# Fitting a nanobody to a cupin domain protein

How can one binder meet greasy side chains, charges of both signs and exposed backbone within a single patch? That is the problem at this site on a cupin domain protein from Alistipes, where strands and loops set leucines and a proline among arginine, lysine and aspartate. Structures and effects on binding are all computed here, and none is measured.

The target: MSRNPLRELRGDPGGESGGVVSADSREARTGSTTIVDTSESWDGTALPSYPAGTPRITILRITIAPGERLAMHRHPVINAGVVLQGELTVVAENGLSKTFSAGSGIVELVNTFHYGENQGTVPVDLVMFYAGGADLPLSVKR

The starting nanobody: QVQLQESGGGLVQAGGSLRLSCAASGSLSEFETVGWYRQAPGKQREFVAISFLRSIKYAGSVKGRFTISRDNAKNTVYLQMNSLEPEDTAVYYCNVDLVVIEYWGQGTQVTVSA

The two are predicted to dock like this:
Amino acid sequence: MSRNPLRELRGDPGGESGGVVSADSREARTGSTTIVDTSESWDGTALPSYPAGTPRITILRITIAPGERLAMHRHPVINAGVVLQGELTVVAENGLSKTFSAGSGIVELVNTFHYGENQGTVPVDLVMFYAGGADLPLSVKR
Amino acid sequence: QVQLQESGGGLVQAGGSLRLSCAASGSLSEFETVGWYRQAPGKQREFVAISFLRSIKYAGSVKGRFTISRDNAKNTVYLQMNSLEPEDTAVYYCNVDLVVIEYWGQGTQVTVSA
């Protein structure tokens, strides 16, 4: 879509005190990039509706040590997030799997048993958002 | 890492009472599920009581006799066990659970003599 050129301050050749170039012009600029935009979990299954009633938002910062496999579980609620470091492998109970690298978005399975595993040598670090409701647990162990 | 330590087990006569405590080395308010499980010799571990959000669930065999509670300021979970029966004899374990992580205590023995 079109960019608003008035919001991108460009440095003029003028003096440093009057420059429009911020410290961020070489390192970071205001903008956005889509990480995930979907109505399906990572296996292609359609996501359910959001729960009725009062919402319950939970955001977790999760670290998984190298070589660690988490317990088999399912989520009754939609959950999605971003891998910040490492590579997370998720394995569904039917054997289907996917590996998510740093920077990738993940829309996790809902109501299907799966486990996460760090098959690598560095910690997996991720942030997960859970779209829950009253009396809905975030996970159910097998 | 959170460490859990149970205490309060021991030998008690049938009809008696015990209160188990589980001290956590971290904040219990960070976990979604906090609970008690038990394992009798030769049997699989079974749940006894779990506290989840504002809900509490008990195994049918202990309902009305056992009460789970917690003190978040002390990071401690309790199991008040009344009207004990010989069938309650088991190692009792504290468990905390938040999605991808769970921790177990080492267990405390409860023995109920006839």
């Amino acid at each position: 879509m079109s960019r608003n050129p008035l919001r991108e301050l460009r440095g003029d050749p003028g003096g440093e005190s009057g420059g429009v170039v911020s410290a961020d012009s070489r390192e970071a600029r205001t903008g956005s990039t889509t990480i995930v935009d979907t109505s399906e979990s990572w296996d292609g299954t359609a996501l359910p509706s959001y729960p009725a009633g009062t919402p319950r938002i939970t955001i977790l910062r999760i670290t998984i040590a190298p070589g660690e496999r988490l317990a088999m579980h399912r989520h009754p609620v939609i959950n999605a997030g971003v891998v910040l470091q490492g590579e997370l492998t998720v394995v569904a109970e039917n054997g289907l799997s996917k590996t998510f690298s740093a920077g990738s978005g993940i829309v996790e399975l809902v109501n299907t048993f799966h486990y996460g595993e760090n098959q690598g040598t560095v910690p997996v670090d991720l942030v997960m958002f859970y779209a829950g409701g009253a009396d809905l647990p975030l996970s159910v162990k097998r | 890492q959170v460490q859990l330590q149970e205490s309060g087990g021991g030998l008690v006569q049938a009809g008696g009472s015990l209160r188990l405590s589980c001290a956590a080395s971290g904040s219990l308010s960070e976990f979604e599920t906090v609970g008690w499980y038990r394992q009798a010799p030769g049997k699989q571990r079974e749940f006894v009581a779990i506290s989840f959000l504002r809900s509490i669930k008990y195994a049918g065999s202990v309902k009305g006799r056992f009460t789970i509670s917690r003190d978040n300021a002390k990071n401690t979970v309790y199991l008040q066990m009344n009207s004990l029966e010989p069938e309650d004899t088991a190692v009792y374990y504290c468990n905390v659970d938040l999605v991808v992580i769970e921790y177990w205590g080492q267990g405390t023995q409860v023995t109920v003599s006839a």

Numbering runs sequentially along each chain and follows no antibody scheme. At the outset, the binder's CDR1 lies by the target's R56 and L138, CDR2 by its D135 to P137, and CDR3 by its L60, I62, L70 and K141. Each step is compared with the working design, the best so far.

## 1. D97G

Is D97G predicted to gain or lose affinity?

It is predicted to lose. The binder's D97, in CDR3, rests against the target's K141 and forms a salt bridge with it. With glycine the complex can no longer be modelled with confidence, which suggests that the charge pair helps anchor the loop.

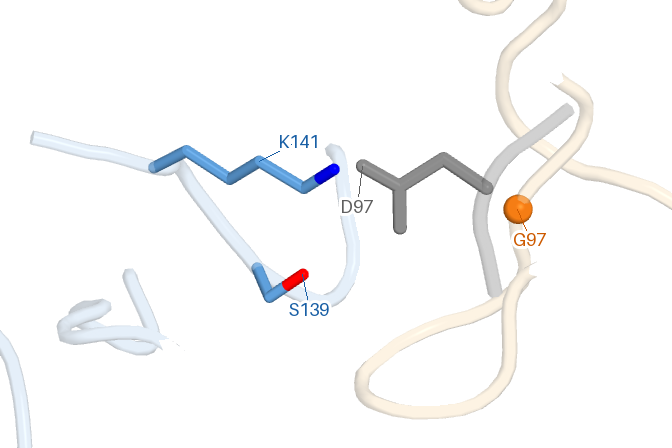
D97G near target S139 and K141, with the old side chain gray, the new one orange and target residues blue. Throughout, dashed lines are the polar contacts of just the one model drawn; the description keeps to bonds found in a majority of the models.

## 2. D97A and E102R

Where does D97A with E102R stand against the working design?

It falls behind in predicted binding, with no dependable placement. Alanine removes the bridge to the target's K141, while arginine reverses the charge of a CDR3 residue that grazes the same lysine. Either could hurt.

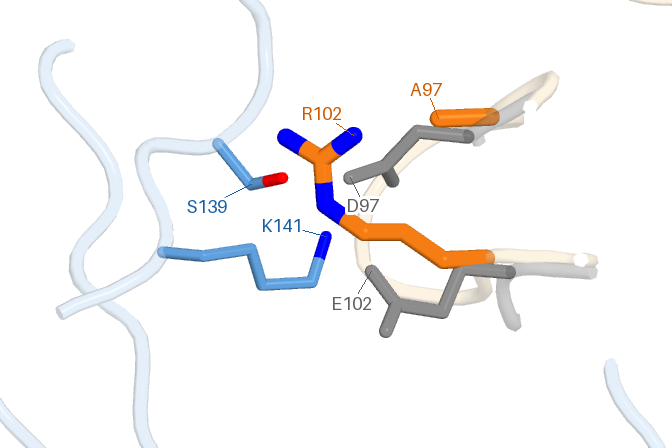
D97A and E102R, laid onto the earlier pose, near target S139 and K141.

## 3. E32I and V99S

Is the variant with E32I and V99S expected to bind less well?

Yes, in the prediction, and its position is uncertain. E32, in CDR1, pairs with the target's R56 and hydrogen bonds to its L138 backbone, neither of which an isoleucine side chain can do. V99, in CDR3, nestles against target L60, Y130 and L138, a greasy surface ill suited to serine. The blame cannot be divided.

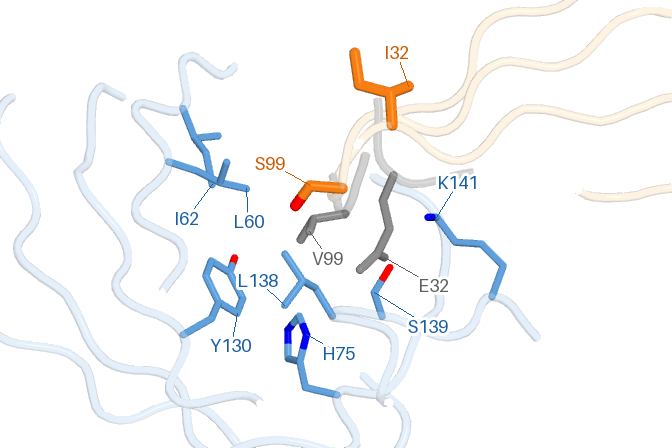
E32I and V99S, laid onto the earlier pose, near target L60, Y130 and L138.

## 4. E32D

Would E32D be a gain or a loss?

It is a predicted gain, and joins the working design. Aspartate keeps the bridge to the target's R56 and both contacts with L138, giving up only the touch on P137. A shorter, less flexible acid may make the same bonds at a lower cost in mobility.

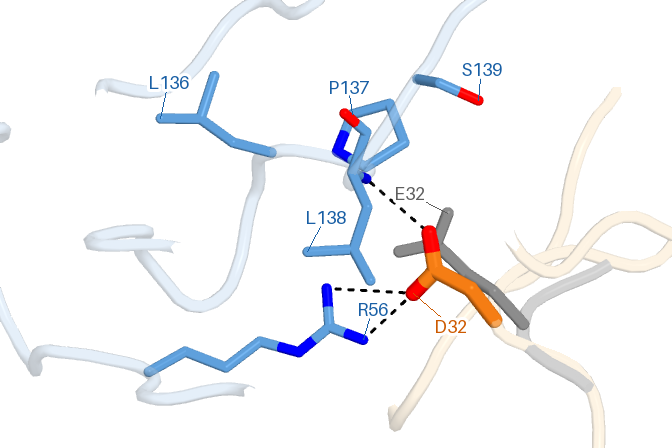
E32D near target R56, P137 and L138.

## 5. D32V and E102Y

Is affinity expected to rise or fall with D32V and E102Y?

It is expected to fall sharply, and no reliable complex emerges. The binder loses one acid paired with the target's R56 and another lying against its K141. Both losses plausibly weaken attraction to these basic residues.

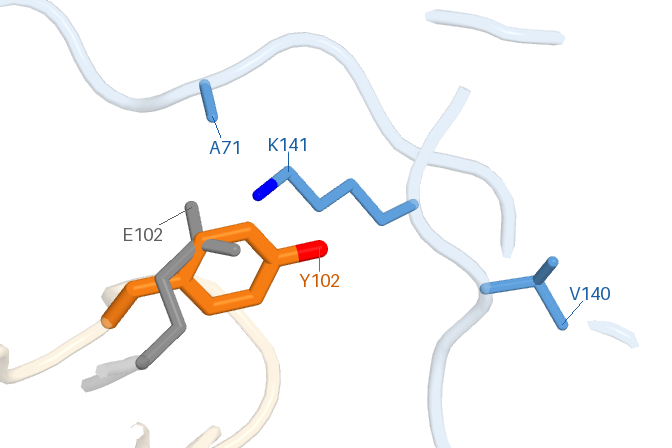
E102Y near target A71, V140 and K141.

## 6. D32M

Where does D32M leave the binder?

Far behind in predicted binding, without a trustworthy pose. Methionine could lean on the target's L138, but cannot replace the bridge to R56 or the bond to the backbone. This lone change suggests that nonpolar contact is not enough here.

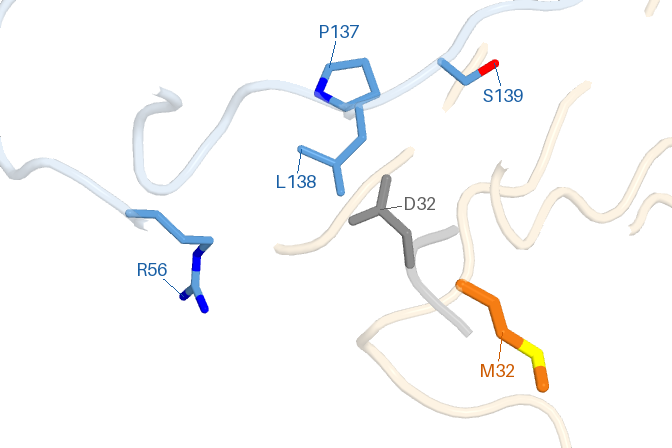
D32M near target R56 and L138.

## 7. F52R and L98Q

Are F52R and L98Q predicted to make the binder bind less well?

Yes, binding is modelled as weaker. F52, in CDR2, covers the target's D135, L136 and P137, whereas arginine reaches only P137 and finds no bridge to D135. In CDR3, Q98 still meets target L60, but is more polar than leucine. Poorer nonpolar packing at either spot could be responsible.

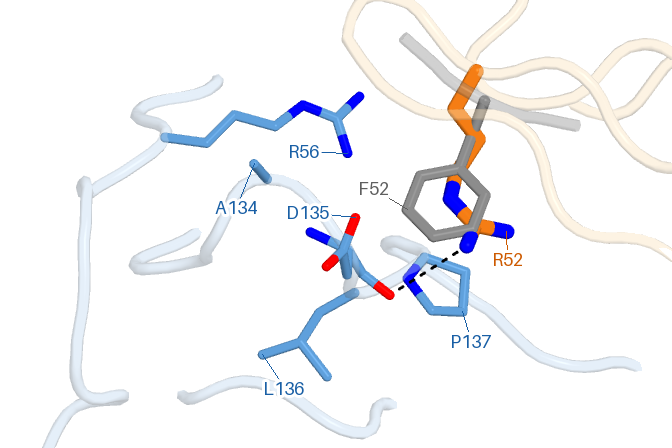
F52R near target D135, L136 and P137.

## 8. F52W and L53G

Would F52W with L53G help or hurt?

The pair is predicted to help, and both changes are kept. Tryptophan covers the same target stretch as phenylalanine and adds hydrogen bonds to the backbone of A134 and L136. Glycine gives up leucine's contact with target R56, and the binder's K57 comes near the like-charged target R74. The new bonds may outweigh these costs, though neither change is tested alone.

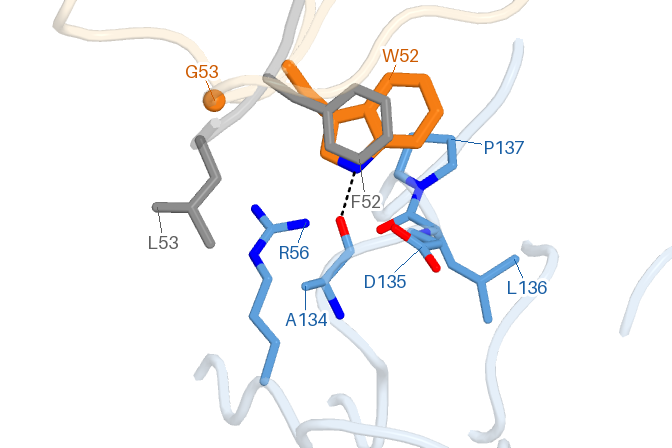
F52W and L53G near target R56 and A134 to P137.

## 9. V100L

Is V100L expected to strengthen or weaken binding?

It is expected to weaken it greatly. V100, in CDR3, sits against the target's I62 and L70, and leucine keeps both while also reaching I64. The contacts do not explain the loss, although extra bulk might strain the loop.

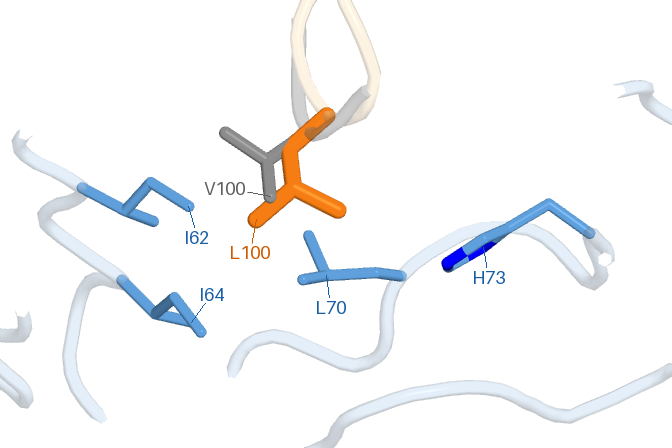
V100L near target I62, I64 and L70.

## 10. T33Y

How does T33Y compare with the working design?

It trails far behind in the prediction, and the binder cannot be placed reliably. T33, in CDR1, touches the target's P137. A large ring may not fit there, right beside the binder's D32.

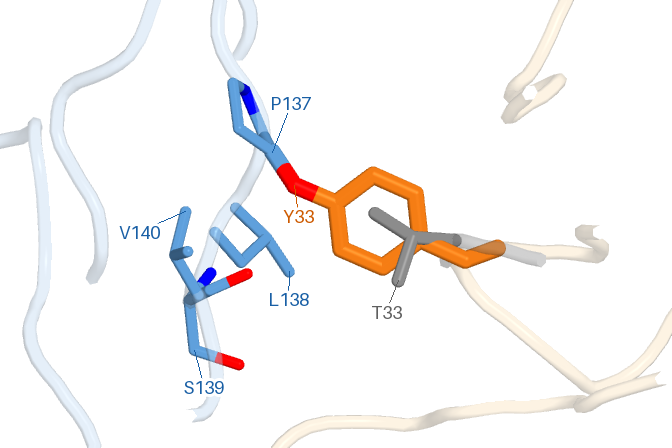
T33Y near target P137 to V140.

## 11. D32N and L98N

Is modelled binding poorer with D32N and L98N?

Yes, much poorer as computed, with no credible pose. Asparagine has aspartate's shape but lacks the charge that pairs with the target's R56. The second asparagine replaces a greasy partner for target L60, so charge alone cannot be blamed.

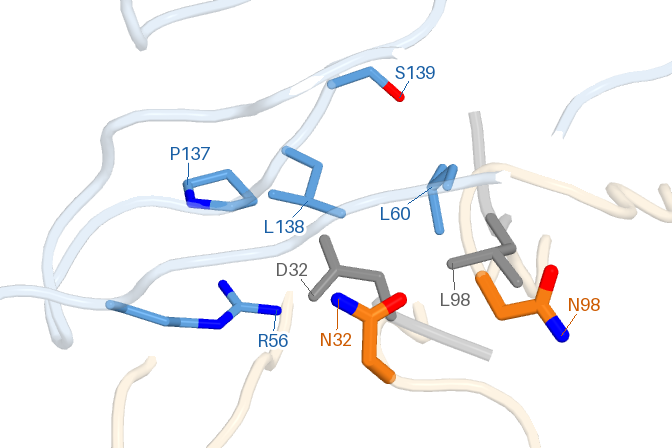
D32N and L98N, laid onto the earlier pose, near target R56 and L60.

## 12. L98K and V100I

Would L98K with V100I be a gain or a loss?

A predicted loss. Lysine only brushes the target's L60, against which leucine sat snugly, while isoleucine keeps valine's contacts with target I62 and L70. The weakened contact is one suspect, but after step 9 so is added bulk at the binder's position 100.

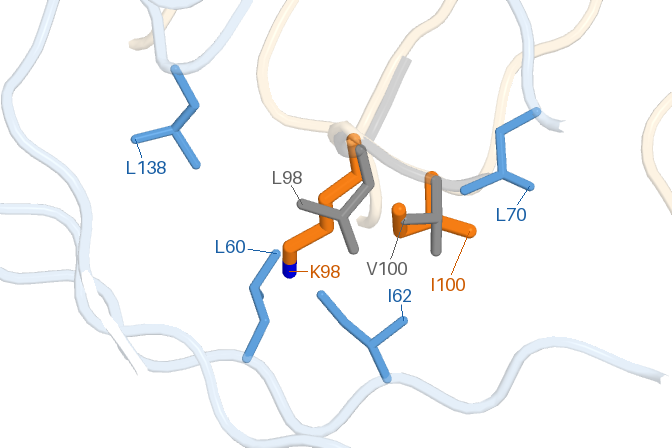
L98K and V100I near target L60, I62 and L70.

## 13. D97Y and E102K

Does predicted affinity rise or fall with D97Y and E102K?

It is predicted to fall steeply, and the binding mode becomes uncertain. Tyrosine displaces an aspartate that bridges to the target's K141 and by now also hydrogen bonds to its S139. The new lysine probably repels K141 as well.

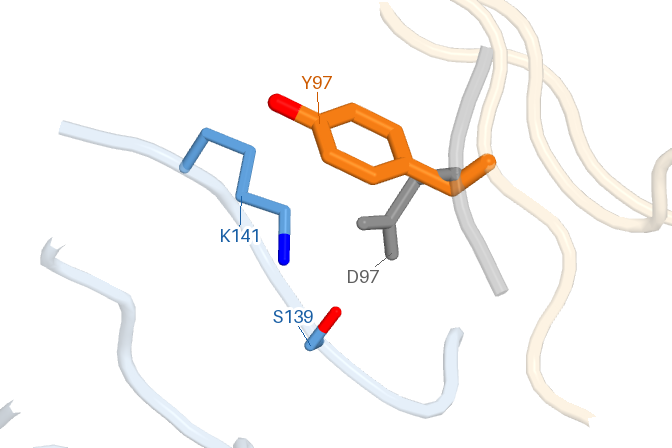
D97Y, laid onto the earlier pose, near target S139 and K141.

## 14. D32L and S55T

Where does D32L with S55T stand?

Far behind in modelled binding, with no convincing placement. S55, in CDR2, hydrogen bonds to the target's A134 backbone, and threonine retains a hydroxyl. Leucine cannot pair with target R56, which makes it the likelier cause, given step 6.

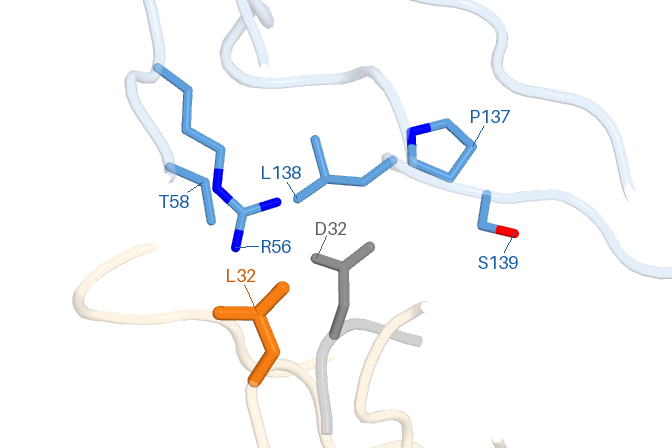
D32L near target R56 and L138.

## 15. D32S and T33S

Is the variant with D32S and T33S expected to bind less well?

Yes, far less well by prediction, and its pose is unreliable. Serine is polar but offers the target's R56 no charge, and the second serine trims the side chain touching target P137. The result fits a need for an acid at the binder's position 32 without isolating it.

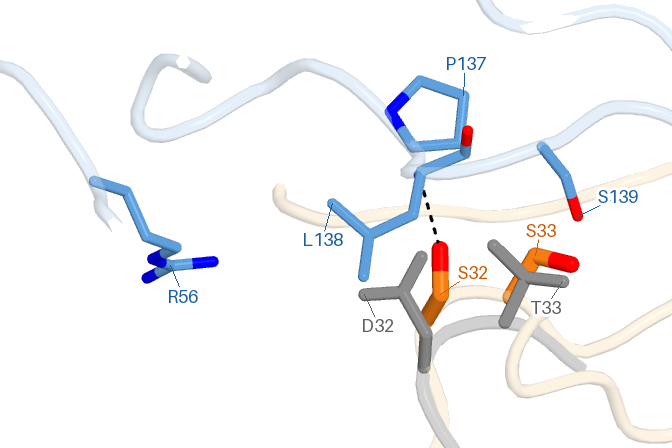
D32S and T33S near target R56 and P137.

## 16. S55W

Would S55W count as a gain or a loss?

A computed gain, which is carried forward. The hydrogen bond to the target's A134 backbone persists, and tryptophan also lies across A134 and D135. The binder's Y37, F47 and I50 pick up contacts with target R142, V140 and P137 respectively, so a broader interface may account for the benefit.

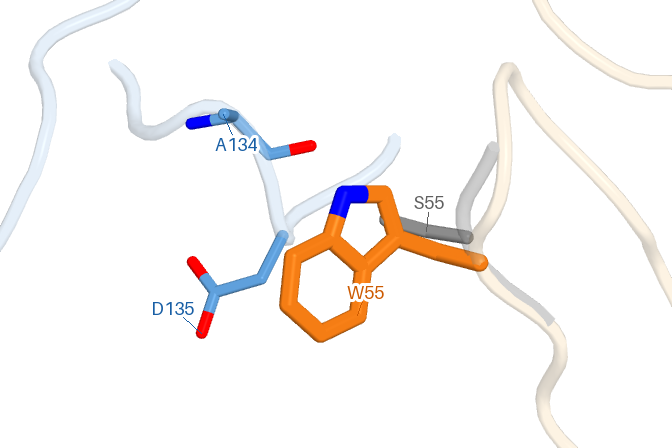
S55W near target A134 and D135.

## 17. W52K

Is W52K predicted to gain or lose affinity?

It is predicted to lose a great deal. Lysine still lies along the target's D135 to P137, and bonds to the backbone at L136 instead of A134. Elsewhere, however, the binder's D32 loses its bridge to target R56, and its Y37 leaves target K141 and R142. The ring may help seat the whole binder.

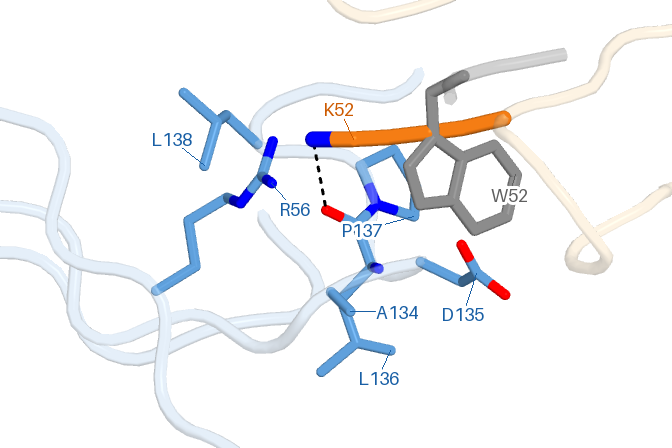
W52K near target R56 and A134 to P137.

## 18. W52Y and V100G

Where does W52Y with V100G stand against the working design?

Ahead in predicted binding, so both changes are kept. The pose shifts, and tyrosine now lies against the target's P137 and V140 and hydrogen bonds to its K141 backbone. Glycine trades contact with target I62 and L70 for a hydrogen bond between its own backbone and that of target A71.

The binder's R54 gains a salt bridge to target D135, and its T33 meets target K141, while its Y37 and Q44 let go of target R142 and Y37 loses a bond to the K141 backbone. Removing the valine may let CDR3 settle differently, but the credit cannot be split.

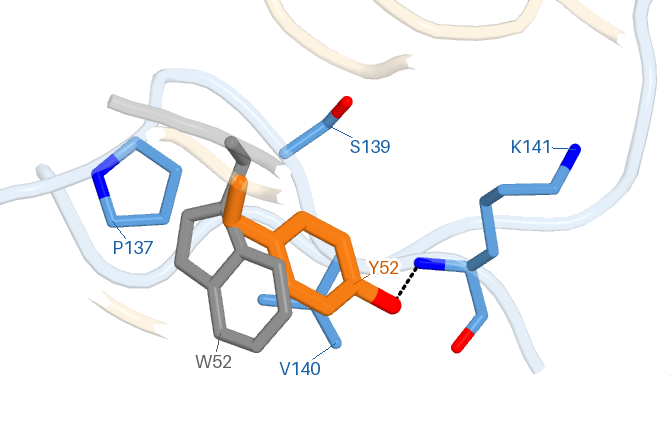
W52Y near target P137, V140 and K141, with the old binder laid onto the new pose.

## What the target wants

The best design carries E32D, F52Y, L53G, S55W and V100G. It is confidently modelled, and predicted to bind far better than the start.

Its sequence: QVQLQESGGGLVQAGGSLRLSCAASGSLSEFDTVGWYRQAPGKQREFVAISYGRWIKYAGSVKGRFTISRDNAKNTVYLQMNSLEPEDTAVYYCNVDLVGIEYWGQGTQVTVSA

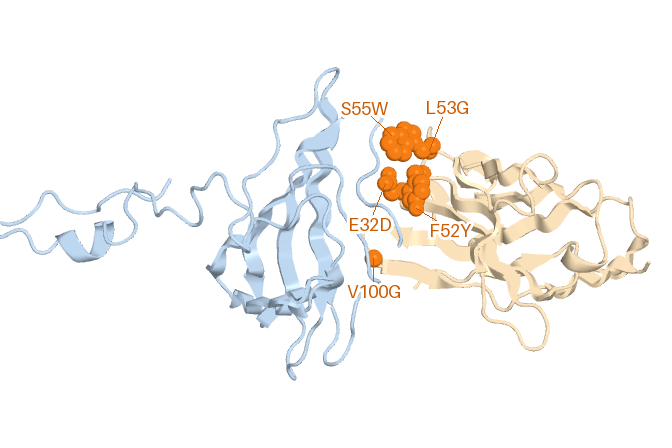
The final complex, with the target pale blue, the binder pale orange and side chains that differ from the start as orange spheres.

The predictions favor acids facing the target's basic residues: aspartate at binder position 32 for R56 and the L138 backbone, and at 97 for K141. In the final pose, the binder's E102 and N95 also engage that lysine, and its R54 pairs with target D135.

They favor an aromatic ring at binder position 52, against target P137. Tryptophan at 55 helps when introduced, though it has no evident contact in the final pose. The binder's L98, V99 and I101 supply nonpolar contact with the target's L60, Y130, L138 and L70, and glycine at 100, tested only alongside Y52, brings the backbone up to target A71.

They disfavor losing either aspartate, a basic residue at binder position 52, a bulky ring at 33 and anything larger than valine at 100. Polar replacements at 98 or 99 and positive charge at 102 also look unfavorable, though these appear only in combination with other changes.